Tuning a minibinder against a Gemmata RNA methyltransferase

The target is an RNA methyltransferase from Gemmata, possibly just one domain of it. Its binding site is a hydrophobic patch of strands and loops, bordered by lysines and arginines.

Target sequence: MPGPRKTSAKATTDPQLVERVRVVLNGTRSVVEKKLFGGIAWLLNGNVCVGVWQRWLIARLGGDDVAALRDPNVRPFDITGKPMRGWVKVEPAGCATDDELRDWVQQCVAFVRTLPVK

The starting 70-residue minibinder: SLHERKLAEYEKRFAEINELAAKKNAPPSIYDQLVFLFFFIQGYKPGEDASEKEIEKMLKDYLEKVEALN

In silico complex, binder last:
């Protein structure tokens, strides 16, 4: 029985968003970019800080995740029907300007700086 | 397809680990590991035995770590 030829046309990581995140983090010390199978992550002091998956910015906000979800451009980081606590995904409209993207990334940096250095 | 069934199995097992971590108020280091596992599962490709072995190892290891939390 033939299955569907494809289930999603948007399986690849947005290279323009990746480059924009690189620019925002350019002046941040102790950041390491790690290419993973399904996306890209940036680690600050060895802790995952922010990532890009498909079209979304994947933002680590810790306890601020609930407040962020009140924004209509913010979705739960819901991988398999279960949100990951402390993480959200931001729709492209929510980080369309460089100021918006910088604000999200800086919130992630602020949270991760509260974590032990690895 | 076999690929689709394997992916669905991995995603179900991931969701179980994520739910258990939430119930146990897992520390931030567990969520570093979960996000890596998420990306490995999302990059799974049929016919890459090393990919399957790595995902299976991570699923087993992270479940054990989360089960061991108080």

The binder's first helix lay along the target loop from I79 to R85, while its second covered target L36, V48, W53 and W87. All structures and binding changes here are model predictions, not measurements. Each trial mutated the parent sequence, meaning the best design so far, and was compared with it.

The first trial was Q42E, in the binder's second helix, where the glutamine rested on target W53. Predicted binding was far weaker, with no reliable pose. A negative charge beside that ring may have been costly in this background.

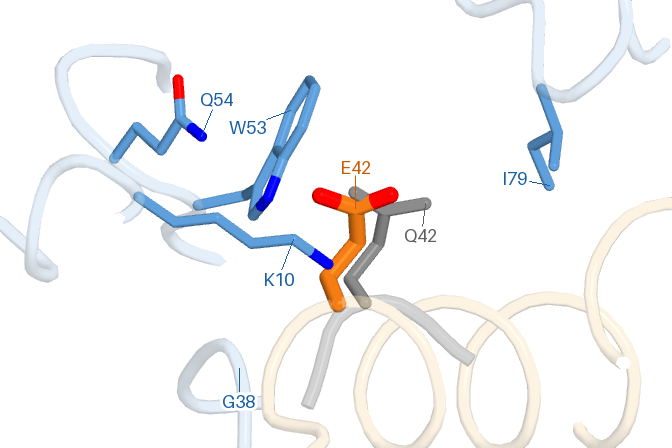
Q42E near target K10 and W53, with the old side chain gray, the new one orange and target residues blue. Here and below, any dashes link polar atoms that lie close in one sampled model; the text goes by what most predictions agree on, which may be fewer bonds.

Next, P28E was paired with Q42E. Binder P28, early in the second helix, touched target L115 and hydrogen-bonded through its backbone to R60. The complex was predicted to be tighter, and this became the parent sequence. E28 kept those contacts, reached target F111 and added a salt bridge to R60, while E42 kept W53 and gained a backbone hydrogen bond to K10. Since Q42E alone had fared badly, P28E made the difference, probably through its charge pairing.

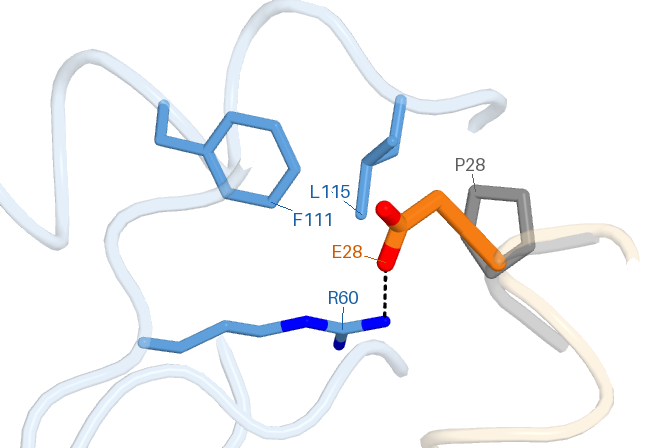
P28E with target R60, F111 and L115.

N18M changed a first-helix asparagine that hydrogen-bonded to the backbone of target K82 and P83 and lay against M84. It badly undermined the modelled interaction, leaving no dependable pose. Methionine cannot donate those hydrogen bonds, which likely explains the loss.

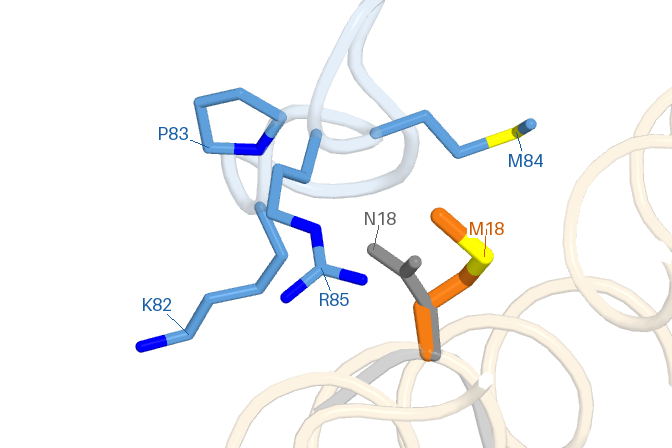
N18M, laid onto the parent's pose, beside target K82, P83 and M84.

E11Y and L34K came together. Binder E11, in the first helix, touched target I79, and L34, in the second, touched M84. The variant probably bound far more loosely. Y11 only grazed target K10 and T80, while K34 stayed on M84. Binder F40 gained target L36, but N18 lost its hold on the target loop, a plausible cause that neither mutation can be singled out for.

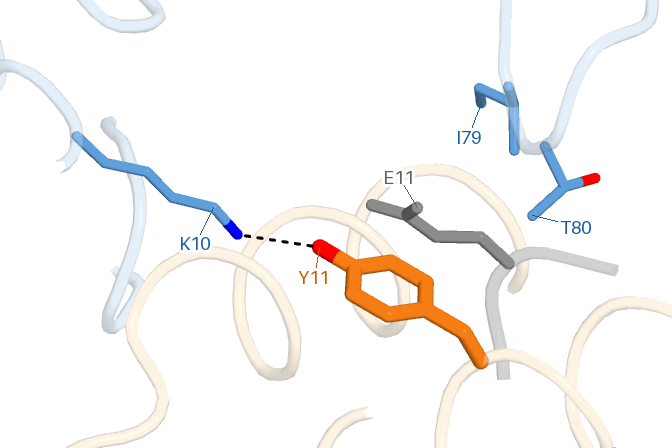
E11Y with target K10, I79 and T80.

The following trial combined E42A, at the binder's contact with target K10 and W53, and S51M, at a loop serine touching target F37. The complex was predicted to be much weaker and had no convincing pose. Trimming one contact or crowding the other could have been responsible.

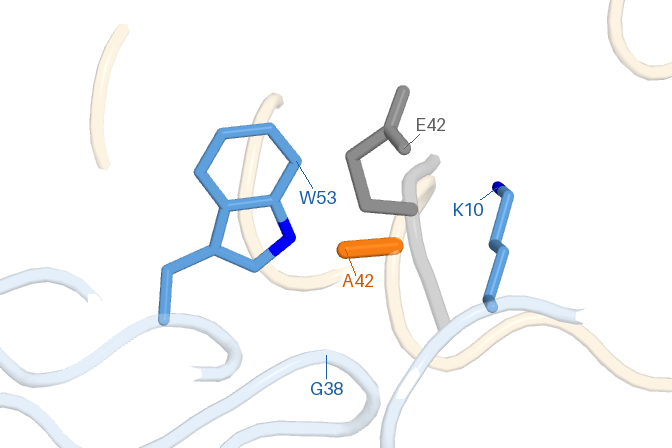
E42A, laid onto the parent's pose, near target K10 and W53.

E11L and D32Q replaced two binder acids. E11 touched target I79, while D32, in the second helix, hydrogen-bonded to the V48 backbone and formed salt bridges with R60 and K118. The computed interaction suffered greatly, and no pose could be trusted. Neutral glutamine cannot form salt bridges, though E11L may also have contributed.

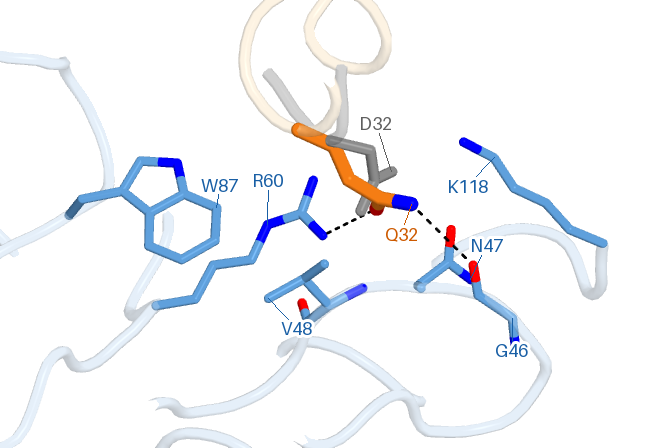
D32Q with target V48, R60 and K118.

N18L returned to the binder asparagine that held the backbone of target K82 and P83. Binding was predicted to be far looser, again without a reliable pose. Two hydrophobic replacements had now fared alike, suggesting that this position needs its hydrogen-bonding amide.

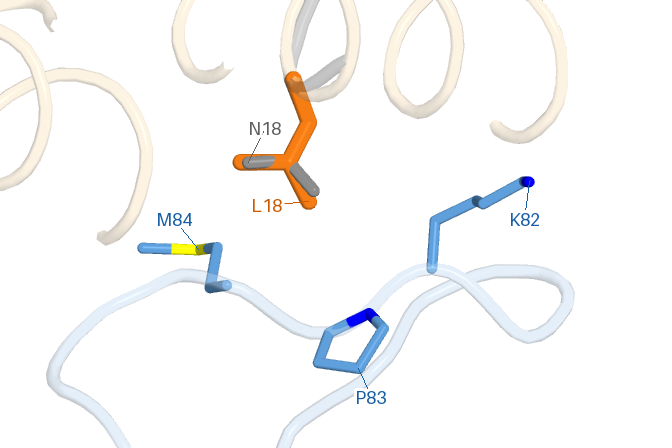
N18L, laid onto the parent's pose, beside target K82, P83 and M84.

V35L and F39Y altered the middle of the second helix. Binder V35 sat on target V48, F77 and W87, and F39 lay against L36, G38, G39 and W53, with a backbone hydrogen bond to G38. The modelled complex was much less tight. L35 kept the same partners, while Y39 left G38 and hydrogen-bonded to the backbone of target I40 and V52. Accommodating the hydroxyl may have cost more than those bonds returned, but the contacts do not settle it.

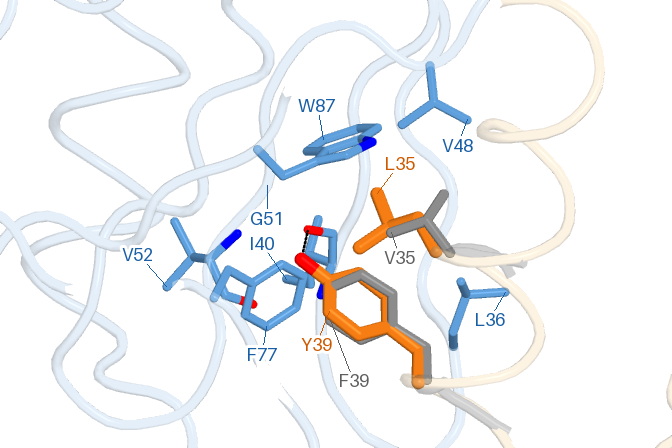
F39Y and V35L with target L36, I40, V48, V52 and W87.

E19L replaced a first-helix glutamate that formed a salt bridge with target K82. It sharply weakened the predicted interaction. L19 found no lasting partner, and binder Y31 and L34 both lost target M84. The salt bridge probably helped hold that whole loop against the binder.

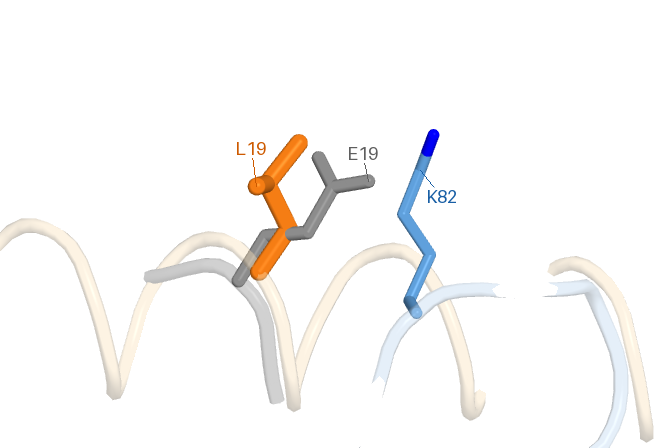
E19L beside target K82.

L34W and F40Y enlarged two second-helix residues, which touched target M84 and F37 respectively. Predicted binding fell steeply, and no credible pose emerged. Either the tryptophan's bulk or the tyrosine's hydroxyl could have disturbed the fit.

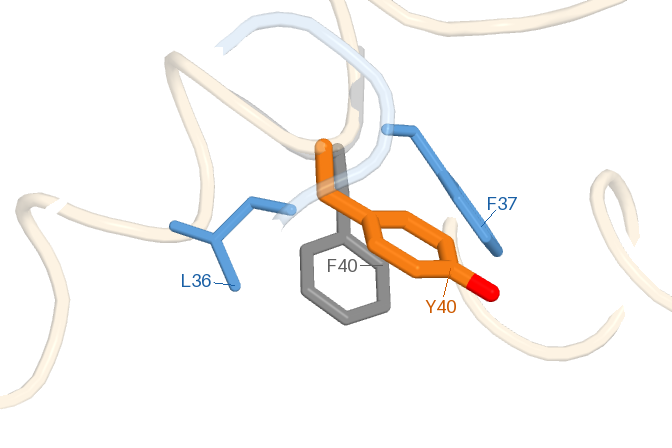
F40Y, laid onto the parent's pose, near target L36 and F37.

Then came F36Y with F39R. Binder F36 covered target K34, L36, L43 and V48, and F39 occupied its spot by G38 and W53. The complex was expected to be far weaker. The binder took a different pose, with both new residues on target M84 and Y36 also touching I79 and hydrogen-bonding to the K82 backbone. More polar side chains apparently suited the original hydrophobic surface poorly.

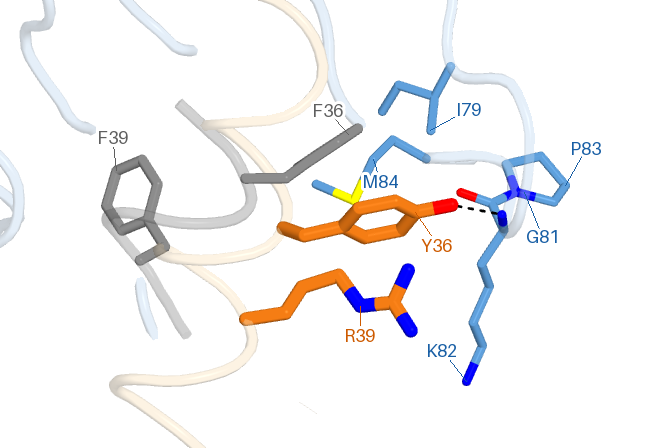
F39R and F36Y near target I79, K82 and M84, with the old binder laid onto the new pose.

D32Q and F39H changed the binder's link to target R60 and K118 and its ring against L36 and W53. The modelled interaction was severely undermined, with no trustworthy pose. Lost salt bridges and a smaller, more polar ring are both plausible causes.

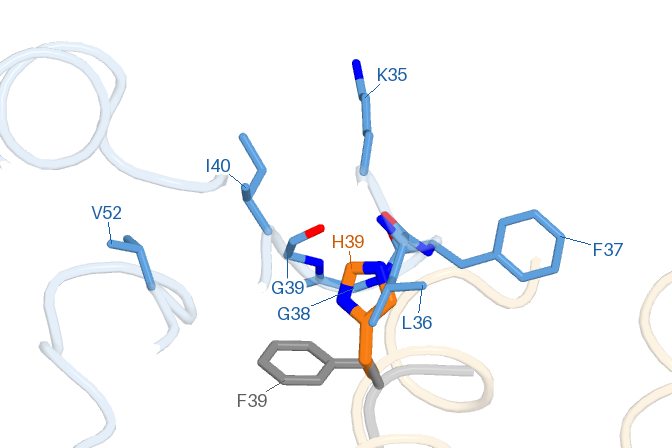
F39H, laid onto the parent's pose, near target L36, G38 and G39.

E11A was tried with F38Y. Binder E11 touched target I79, and F38, in the second helix, nestled among W53, F77 and I79. The variant was likely a much looser binder. A11 still reached I79, but Y38 lost W53 and binder F39 lost target G39. The hydroxyl may have shifted the aromatic packing, although its effect was not isolated.

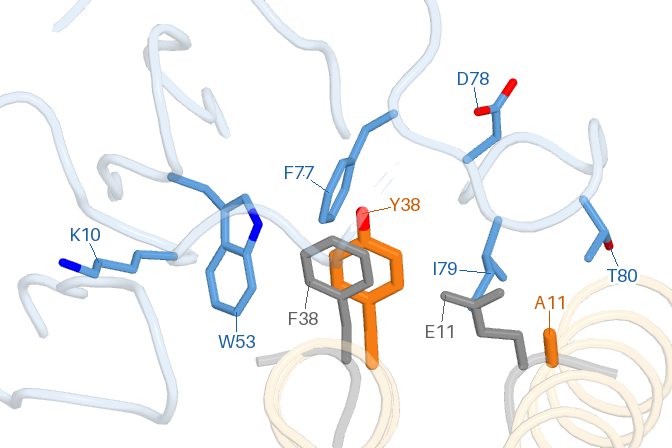
F38Y and E11A with target W53, F77 and I79.

F38W and E42D changed two binder residues that both touched target W53, with F38 also meeting F77 and I79, and E42 meeting K10. The complex was computed to be far weaker and lacked a reliable pose. A larger ring and a shorter acid might each fit poorly around W53.

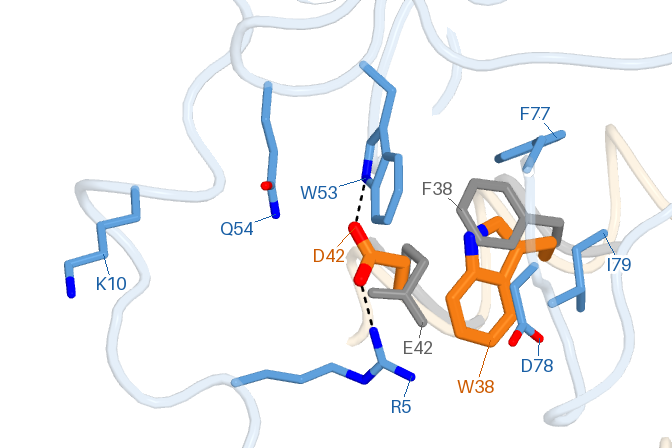
E42D and F38W with target K10, W53, F77 and I79.

E11Q and P46D changed the binder glutamate on target I79 and a proline at the end of the second helix that had no steady contact. They reinforced the predicted interaction, and both entered the parent sequence. Q11 stayed on I79, while D46 brushed target K10 and A11. Binder A50 gained target F37, though F36 lost L43 and F39 lost its hydrogen bond to G38. An acid near K10 may have helped, but these mixed changes do not clearly explain the gain.

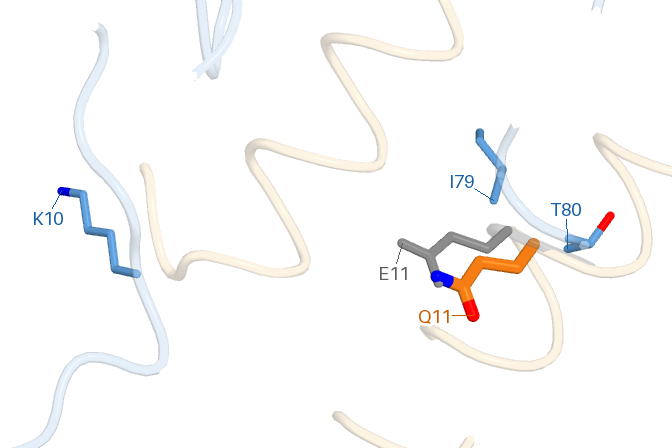
E11Q with target K10, I79 and T80.

N25G removed a side chain in the loop between the binder's first two helices that hydrogen-bonded to target R85. Predicted binding was about the same, and the parent sequence was kept. G25 hardly touched R85, whose backbone partner on the binder switched from A22 to A26. The loop seemed able to hold the arginine without the asparagine.

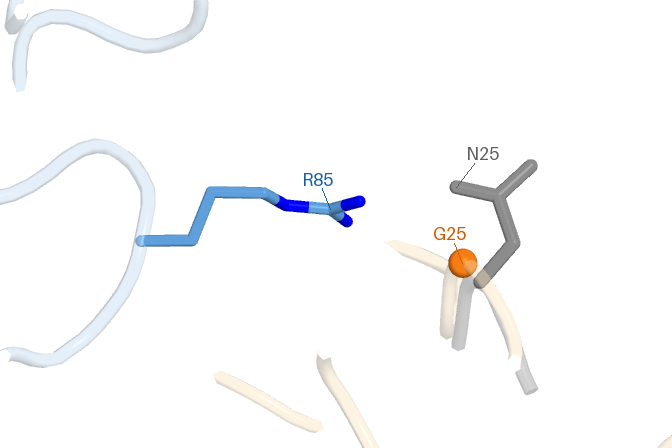
N25G beside target R85.

N25Y and F40I changed that same binder asparagine and the phenylalanine on target F37. The modelled complex bound far less tightly. Y25 lay against R85 and I40 still met F37, but binder N18 lost target M84. Given the result with glycine, the missing hydrogen bond seems a less likely cause than added bulk at 25 or the lost ring at 40.

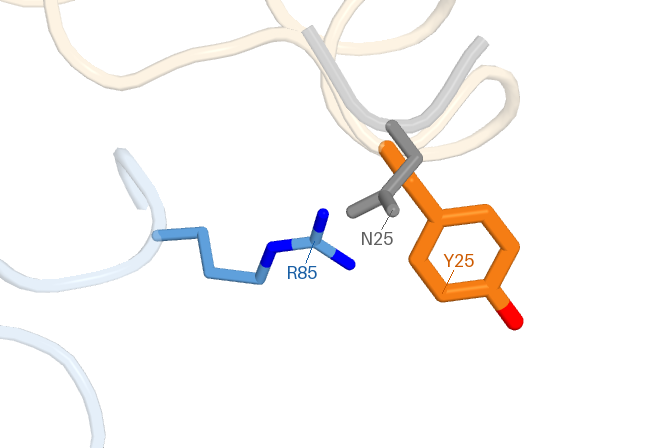
N25Y beside target R85.

V35F enlarged the second-helix valine, which in this parent touched target V48, M84 and W87. It strengthened the predicted interaction and was carried forward. F35 kept V48 and W87, left M84 and reached L36 and A41. Binder Y31 also gained W87, and F36 regained L43. The ring probably filled hydrophobic space that valine left open. The earlier leucine had reached no new partners, and its outcome was entangled with F39Y.

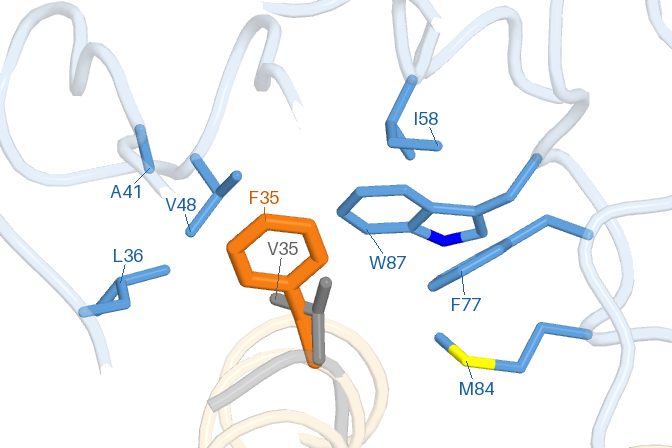
V35F with target L36, A41, V48 and W87.

That variant was the best overall, carrying E11Q, P28E, V35F, Q42E and P46D. It was predicted to bind far better than the start, with a confidently modelled interface.

Final sequence: SLHERKLAEYQKRFAEINELAAKKNAPESIYDQLFFLFFFIEGYKDGEDASEKEIEKMLKDYLEKVEALN

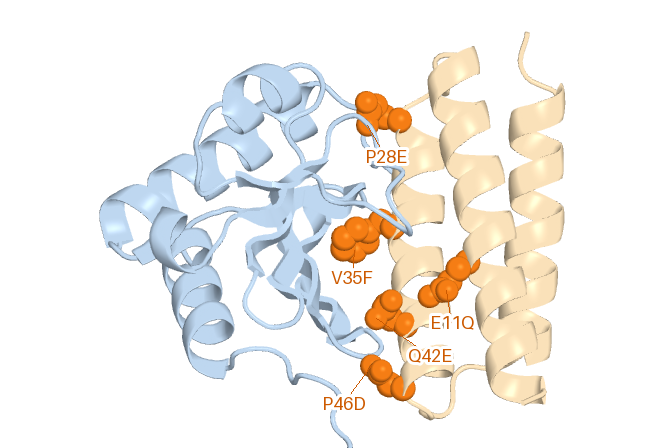
The final complex, with the target pale blue, the binder pale orange and side chains that differ from the start as orange spheres.

The predictions favor a binder that lays phenylalanines over this target's hydrophobic patch: F35 on target A41, V48 and W87, F36 on L36 and L43, F38 on W53, F77 and I79, F39 by G38 and G39, and F40 on F37. Only the ring at 35 was tested alone, but every variant replacing one of the others fared much worse.

Around that core, they favor acids facing the target's basic rim, with binder E19 on K82, E28 on R60, and D32 on R60 and K118. Binder N18 supplies an amide for the backbone of target K82 and P83, while position 25 tolerated glycine. The clearest things to avoid are hydrophobic replacements at 18 or 19, and glutamate at 42 without the one at 28. Paired mutations also argue, less firmly, against neutralizing D32 or adding polar groups to the aromatic core.